Substitutions in a minibinder directed at a HotDog ACOT-type domain

The target was a HotDog ACOT-type domain-containing protein.

Target sequence: MVNGPDHAPQGPQGAAPSRPRATETRITHIVFPGTTNHHGTLFGGEALSMMDSAAFIAATRYCRRKVVTRHLDAMEFSRPIPQGSLVELIARVVKTGRSSMTVLVELFTEDMYSEKRELGCSGTFVLVALGADGQPTPVPALEAGPT

Starting binder sequence: QRPITLKQAIKLVKYFQARYLQENPEVVEKGELSKKDVKEIRKKTDEYIKENGLIAPKFSDSVFEFLVKMDLDMPIEMKPPKLN

Predicted starting complex, target first:
Amino acid sequence: MVNGPDHAPQGPQGAAPSRPRATETRITHIVFPGTTNHHGTLFGGEALSMMDSAAFIAATRYCRRKVVTRHLDAMEFSRPIPQGSLVELIARVVKTGRSSMTVLVELFTEDMYSEKRELGCSGTFVLVALGADGQPTPVPALEAGPT
Amino acid sequence: QRPITLKQAIKLVKYFQARYLQENPEVVEKGELSKKDVKEIRKKTDEYIKENGLIAPKFSDSVFEFLVKMDLDMPIEMKPPKLN
Repeated sequence: MVNGPDHAPQGPQGAAPSRPRATETRITHIVFPGTTNHHGTLFGGEALSMMDSAAFIAATRYCRRKVVTRHLDAMEFSRPIPQGSLVELIARVVKTGRSSMTVLVELFTEDMYSEKRELGCSGTFVLVALGADGQPTPVPALEAGPT
Repeated sequence: QRPITLKQAIKLVKYFQARYLQENPEVVEKGELSKKDVKEIRKKTDEYIKENGLIAPKFSDSVFEFLVKMDLDMPIEMKPPKLN
């Protein structure tokens, strides 16, 4: 919808420009023992589940519609993720189609007691916005920013 | 047809990985899945999804390979996950 619901009603077109939609979401977790294998590293399936949640939030904040994950692609695996680490997931909407959002998700490990931080894995998630009828609905185009 | 979540789809993949390792103990002894092994696990997973009228998120080859190559040294005996 060109005029999305929940925009504050304003006088004819004289309102201040709205801010660009958020394209980045950051989430921090602790790696607990119940999510690790017997080598003390995060299960691959749990890492993907965390990344999907981050992508879901980023896409939802971008389009303010219900979203579904359609594809997972382009996974890069750099290193095991140890128990007792912090993990930070950074999810950015990097590309849009008509109703789709491509979200790049990076998972960084961070040592709890130092500032050491390393990329653990990254992946690309394609999510589709759904309208009230459950069918794909258009999303805002990414804006080419000055930076 | 019934949509399933990504978490449910991951559980299905891990179930068929575990079943494949049980049926092919030489793979466990090697500690490595071949491309043929990954393809067979994917085939069984996709067949189950189709036969049960499910709609799952699509995994690229790289994502599927990641899922099935992790934790090969864990013995897993699991029933098919409940999807409700």

All structures and effects on binding described here were predicted by computation, and none was measured in a laboratory.

Trial 1. Substituting K to Y at position 14 of the starting binder was predicted to be harmless. In helix 1, the lysine had made no steady target contact, whereas the tyrosine lay against target G45 and hydrogen-bonded to its backbone. These additions brought no clear advantage, so the starting design remained the baseline.

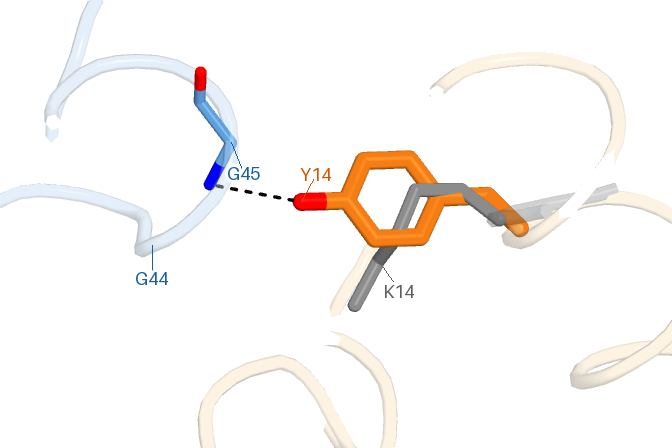
K to Y at binder position 14 near target G44 and G45, with the old side chain in gray, the new in orange and target residues in blue. Here and below, any dashes link polar atoms that lie close in one sampled model; a bond that most other predictions lack is treated as absent in the text.

Trial 2. R to K at position 19 was neutral in the prediction and was not kept. This helix 1 substitution preserved the positive charge, and neither side chain engaged the target steadily. Binder L67 lost contact with target L48 at no apparent cost.

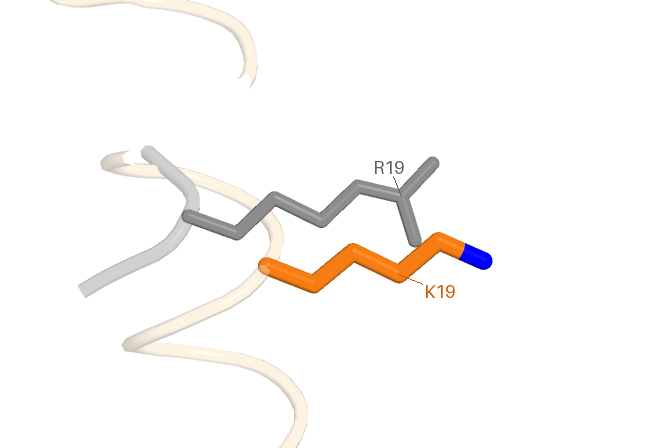
R to K at binder position 19, with no target residue close enough to draw.

Trial 3. Together, K to Y at position 14, E to K at position 23 and M to N at position 70 were predicted to be helpful and became the baseline. Binder Y14 hydrogen-bonded to the backbone of target G45, while position 23 in helix 1 remained without steady contact. In helix 4, M70 had rested on target G44, but N70 only grazed target F43 and G44. Packing was also lost between binder K58 and target H71, and between binder L67 and target L48. The contacts did not explain the gain, particularly as Y14 alone had been neutral.

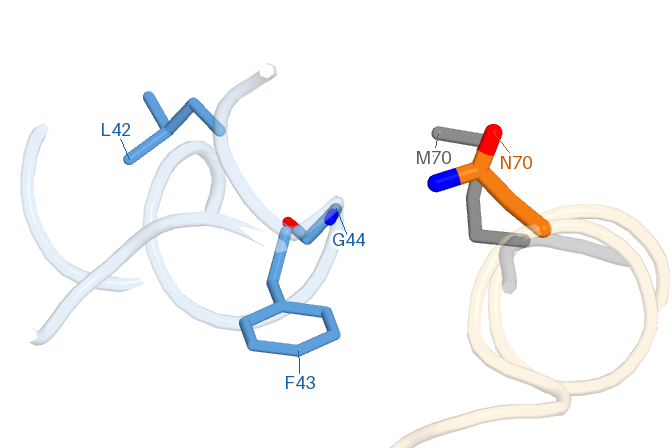
M to N at binder position 70, beside target L42, F43 and G44.

Trial 4. The combination of L to Y at position 6, S to W at position 60 and D to K at position 73 was predicted to be very harmful and was discarded. In the baseline, L6 in helix 1 touched target D52 and L72, loop residue S60 hydrogen-bonded to target L72 and D73, and the binder's own loop residue D73 bonded to target H38. The variant could not be placed reliably on the target. Added bulk or charge reversal may have disrupted these sites.

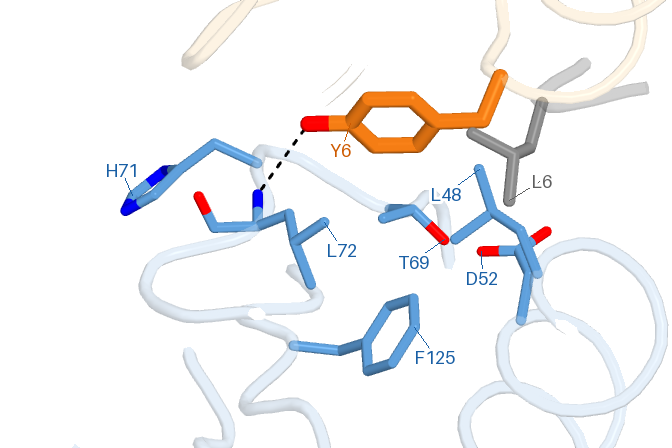
L to Y at binder position 6, with target residues including L48, D52 and L72.

Trial 5. Pairing L to V at position 6 with R to K at position 19 was predicted to be helpful, and both were carried forward. V6 kept the contacts with target D52 and L72 and added T69, while K19 made no steady contact. Binder Y14, K58 and L67 gained packing against target G45, H71 and L48, respectively. Since K19 had been neutral in the starting design, the likelier cause was the smaller valine, which may have let helix 1 settle more closely.

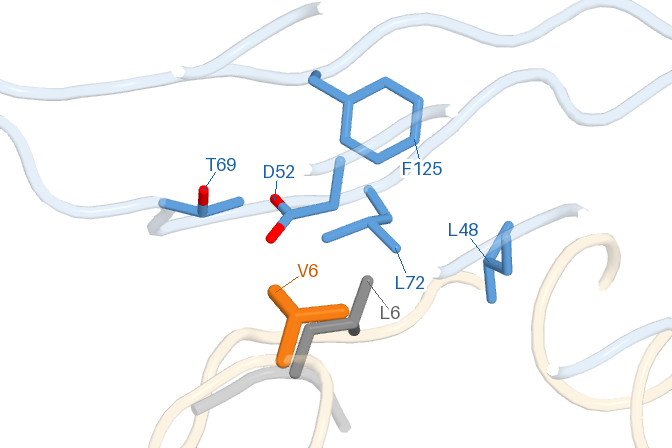
L to V at binder position 6, among target L48, D52, T69, L72 and F125.

Trial 6. D to E at position 71 was predicted to be harmless, leaving the baseline unchanged. Both acids, in helix 4, lay against target F43 and hydrogen-bonded to the backbone of G44. The longer glutamate gave up the bond to target G45, which therefore seemed dispensable.

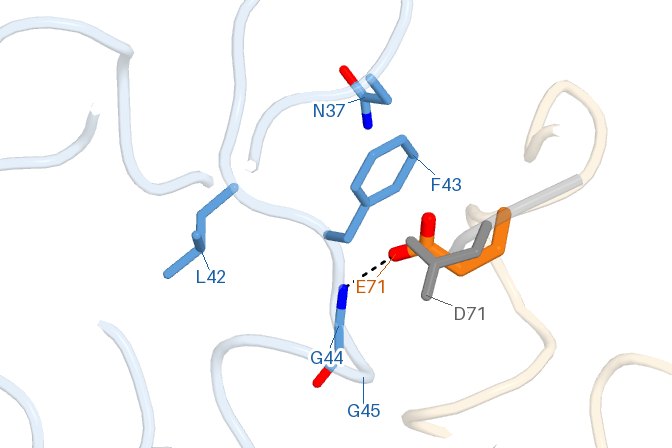
D to E at binder position 71, near target F43, G44 and G45.

Trial 7. A variant with P to E at position 57, V to F at position 63 and D to G at position 73 was predicted to be severely harmful and was dropped. Loop position 57 only brushed the target with either residue. In helix 4, F63 retained target L48, L72 and M75 but lost target D73, and binder G73 no longer held target H38. Binder K58 also lost its backbone hydrogen bonds to target R70 and L72. The bulky ring might have pushed the loop off the target strand, although its effect was not isolated.

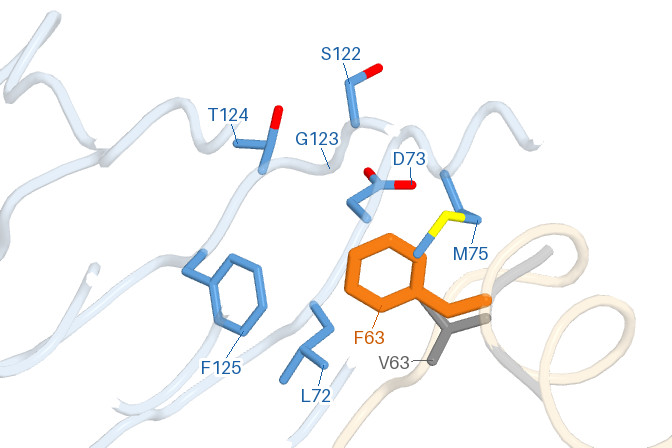
V to F at binder position 63, with target residues including L72, D73 and M75.

Trial 8. S to D at position 60, V to I at position 63 and F to K at position 66 were jointly predicted to be harmful, so the baseline stood. D60 lost the serine's hydrogen bonds to target L72 and D73, perhaps because the two aspartates repelled each other. In helix 4, I63 lost target L48 and D73, and K66 kept target F77 but lost G44 and M75. Any of these losses could have contributed.

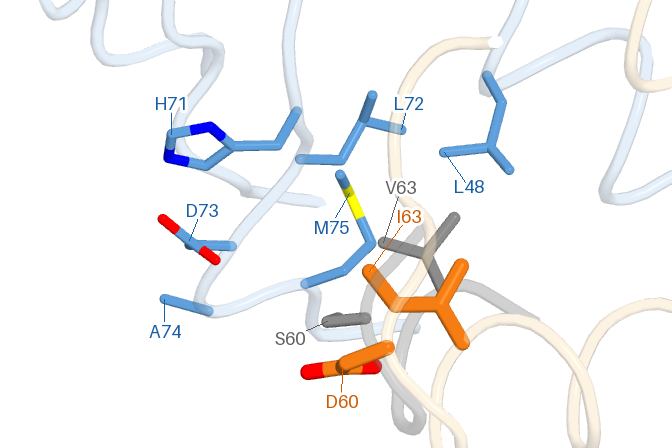
V to I at binder position 63 and S to D at position 60, near target L48, L72, D73 and M75.

Trial 9. L to M at position 72 was predicted to be helpful and entered the baseline. Neither residue at this binder loop position touched the target steadily, and binder Y14 lost its packing against target G45. The contacts offered no explanation for the improvement.

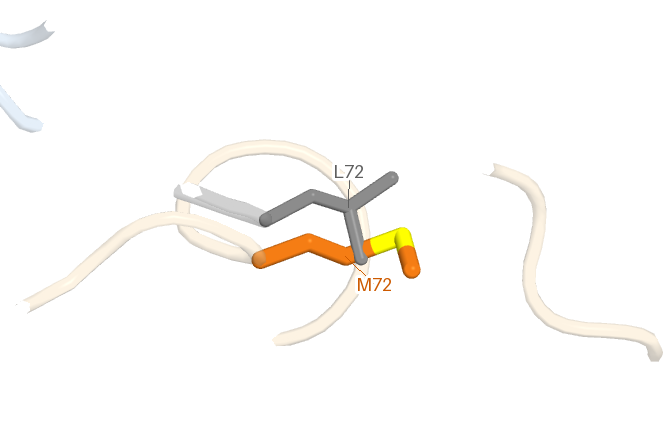
L to M at binder position 72, with no target residue near enough to show.

Trial 10. Combining K to Y at position 58, S to T at position 60 and D to E at position 73 was predicted to be harmful, and none was retained. All three loop residues preserved their contacts, and E73 also reached target N37, but binder V63 lost target L48. Keeping the backbone pairing was evidently not sufficient, though the source of the penalty remained unclear.

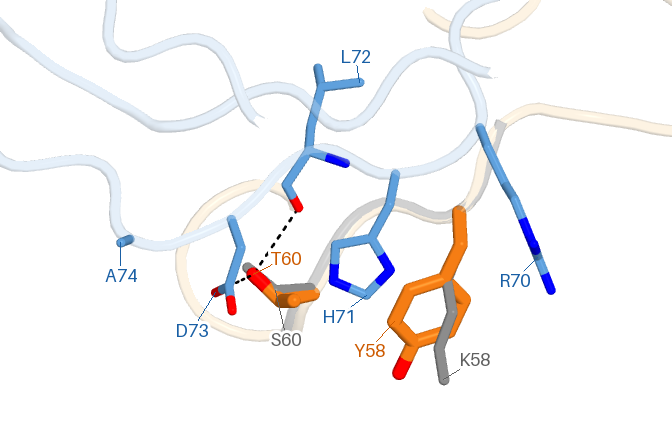
S to T at binder position 60 and K to Y at position 58, alongside target R70 to A74.

Trial 11. For A to I at position 56, S to V at position 60 and M to E at position 74, all in loops, the predicted effect was strongly harmful, and the baseline was kept. Position 56 made no steady contact either way. V60 still touched target D73 but lost the hydrogen bonds to it and to target L72, while binder V63 lost target L48 and D73. E74 kept target F43 and added contact with N37 and hydrogen bonds to H38, and binder I10 and Y14 gained packing. These gains did not compensate, possibly because valine, lacking serine's hydroxyl, loosened the strand pairing.

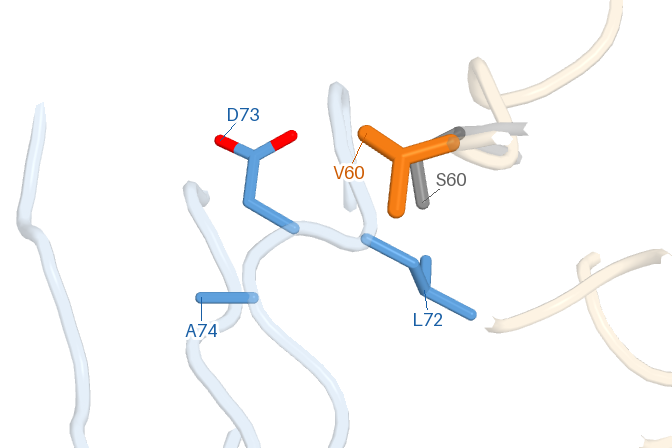
S to V at binder position 60, beside target L72, D73 and A74.

Trial 12. V to T at position 6, P to V at position 57 and F to Y at position 59 were predicted to be harmful as a group and were set aside. T6 formed a hydrogen bond to target D52 but lost T69 and L72. In the loop, V57 spread its contact from target R70 to the whole stretch from T69 to L72, and Y59 stayed on target L72. Trading nonpolar packing for a polar bond at position 6 was one plausible cost.

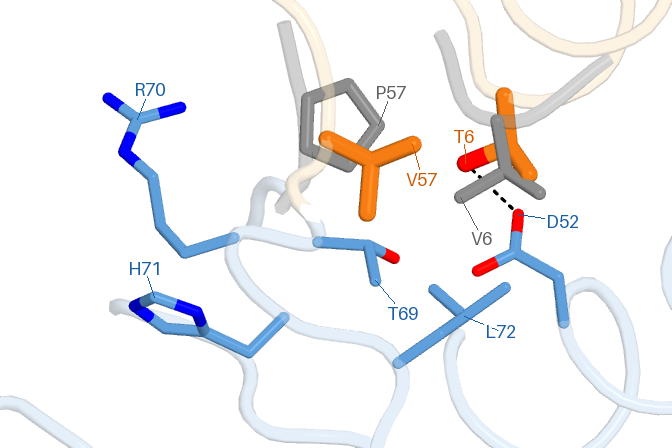
P to V at binder position 57 and V to T at position 6, with target D52 and T69 to L72.

Trial 13. Y to T at position 14 with P to F at position 75 was predicted to be harmful and was not adopted. The shorter T14 lost the hydrogen bond to target G45, and loop residue F75 lacked even the proline's glancing contact with target F43. Packing shifted elsewhere: binder I10 left target G45 and binder D73 moved from target H38 to N37, while binder F66 and E77 gained target A47 and H38, respectively. Either substitution could have been responsible.

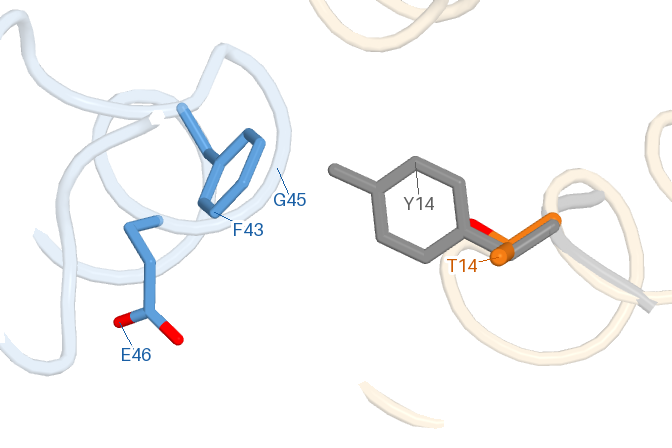
Y to T at binder position 14, near target F43, G45 and E46.

Trial 14. On its own, N to D at position 70 was predicted to be very harmful, so asparagine stayed. N70 had lightly touched target L42, F43, G44 and F77, whereas D70 grazed only F77. Binder V63 lost target L48, although binder I10 and Y14 gained packing. Because the two side chains are similar in size, charge was the probable cause: a carboxylate may be poorly accommodated beside this largely nonpolar patch and the binder's own D71.

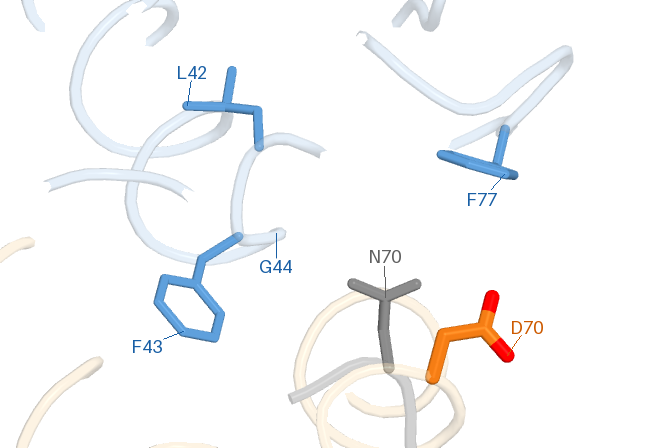
N to D at binder position 70, among target L42, F43, G44 and F77.

Trial 15. The prediction for F to S at position 66 was a harmful effect, and phenylalanine was retained. Its ring had spanned target G44 and F77, but serine reached only F77. Target L48 also exchanged contact with binder V63 for I10. A small polar side chain probably covered this surface less well.

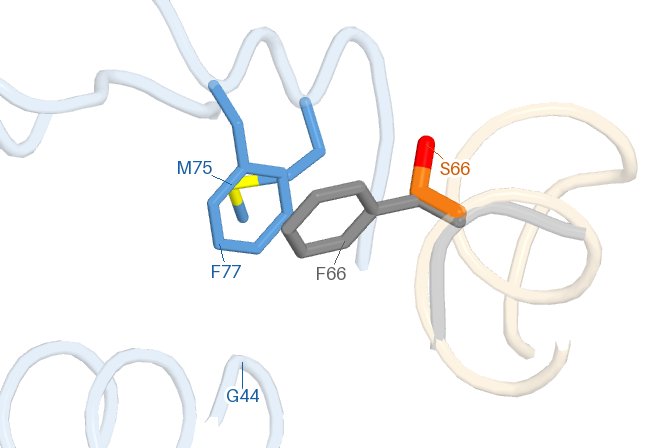
F to S at binder position 66, near target G44, M75 and F77.

Trial 16. F to L at position 59 was predicted to be harmless and did not replace the baseline. Both residues at this loop position rested against target L72, suggesting that a nonpolar side chain sufficed without an aromatic ring.

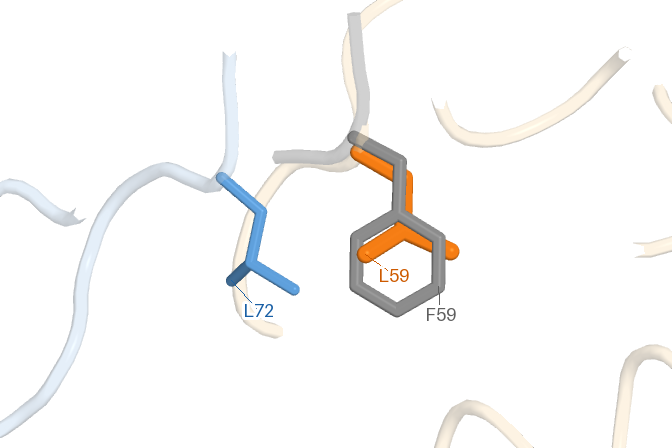
F to L at binder position 59, beside target L72.

The best design overall came from trial 9. It was predicted to be far better than the start, with a confidently modelled interface. It carried L to V at position 6, K to Y at 14, R to K at 19, E to K at 23, M to N at 70 and L to M at 72.

Final binder sequence: QRPITVKQAIKLVYYFQAKYLQKNPEVVEKGELSKKDVKEIRKKTDEYIKENGLIAPKFSDSVFEFLVKNDMDMPIEMKPPKLN

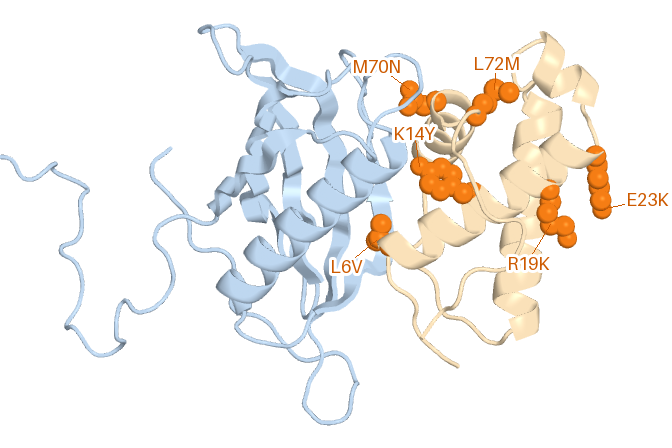
The final complex, with the target in pale blue, the binder in pale orange and side chains that differ from the start as orange spheres.

Against this target, the predictions favored a binder loop whose backbone paired with target R70 and L72 through positions 58 and 60, with serine at 60 also bonding to target D73. Around it they favored nonpolar packing: a compact valine at 6 against target T69 and L72, phenylalanine or leucine at 59, valine at 63 and leucine at 67 over target L48, and phenylalanine at 66 across target G44 and F77. Hydrogen bonds completed the modelled interface, from binder Y14 and an acid at 71 to the target backbone at G44 and G45, and from binder D73 to target H38. Methionine was preferred at binder position 72 despite making no steady contact.

The clearest things to avoid, each predicted from a single substitution, were aspartate in place of neutral asparagine at binder position 70 and serine in place of the ring at 66. Every variant that replaced binder S60, V63 or D73 also fared worse, but always with other substitutions present, so the predictions favored keeping those residues without establishing the importance of each.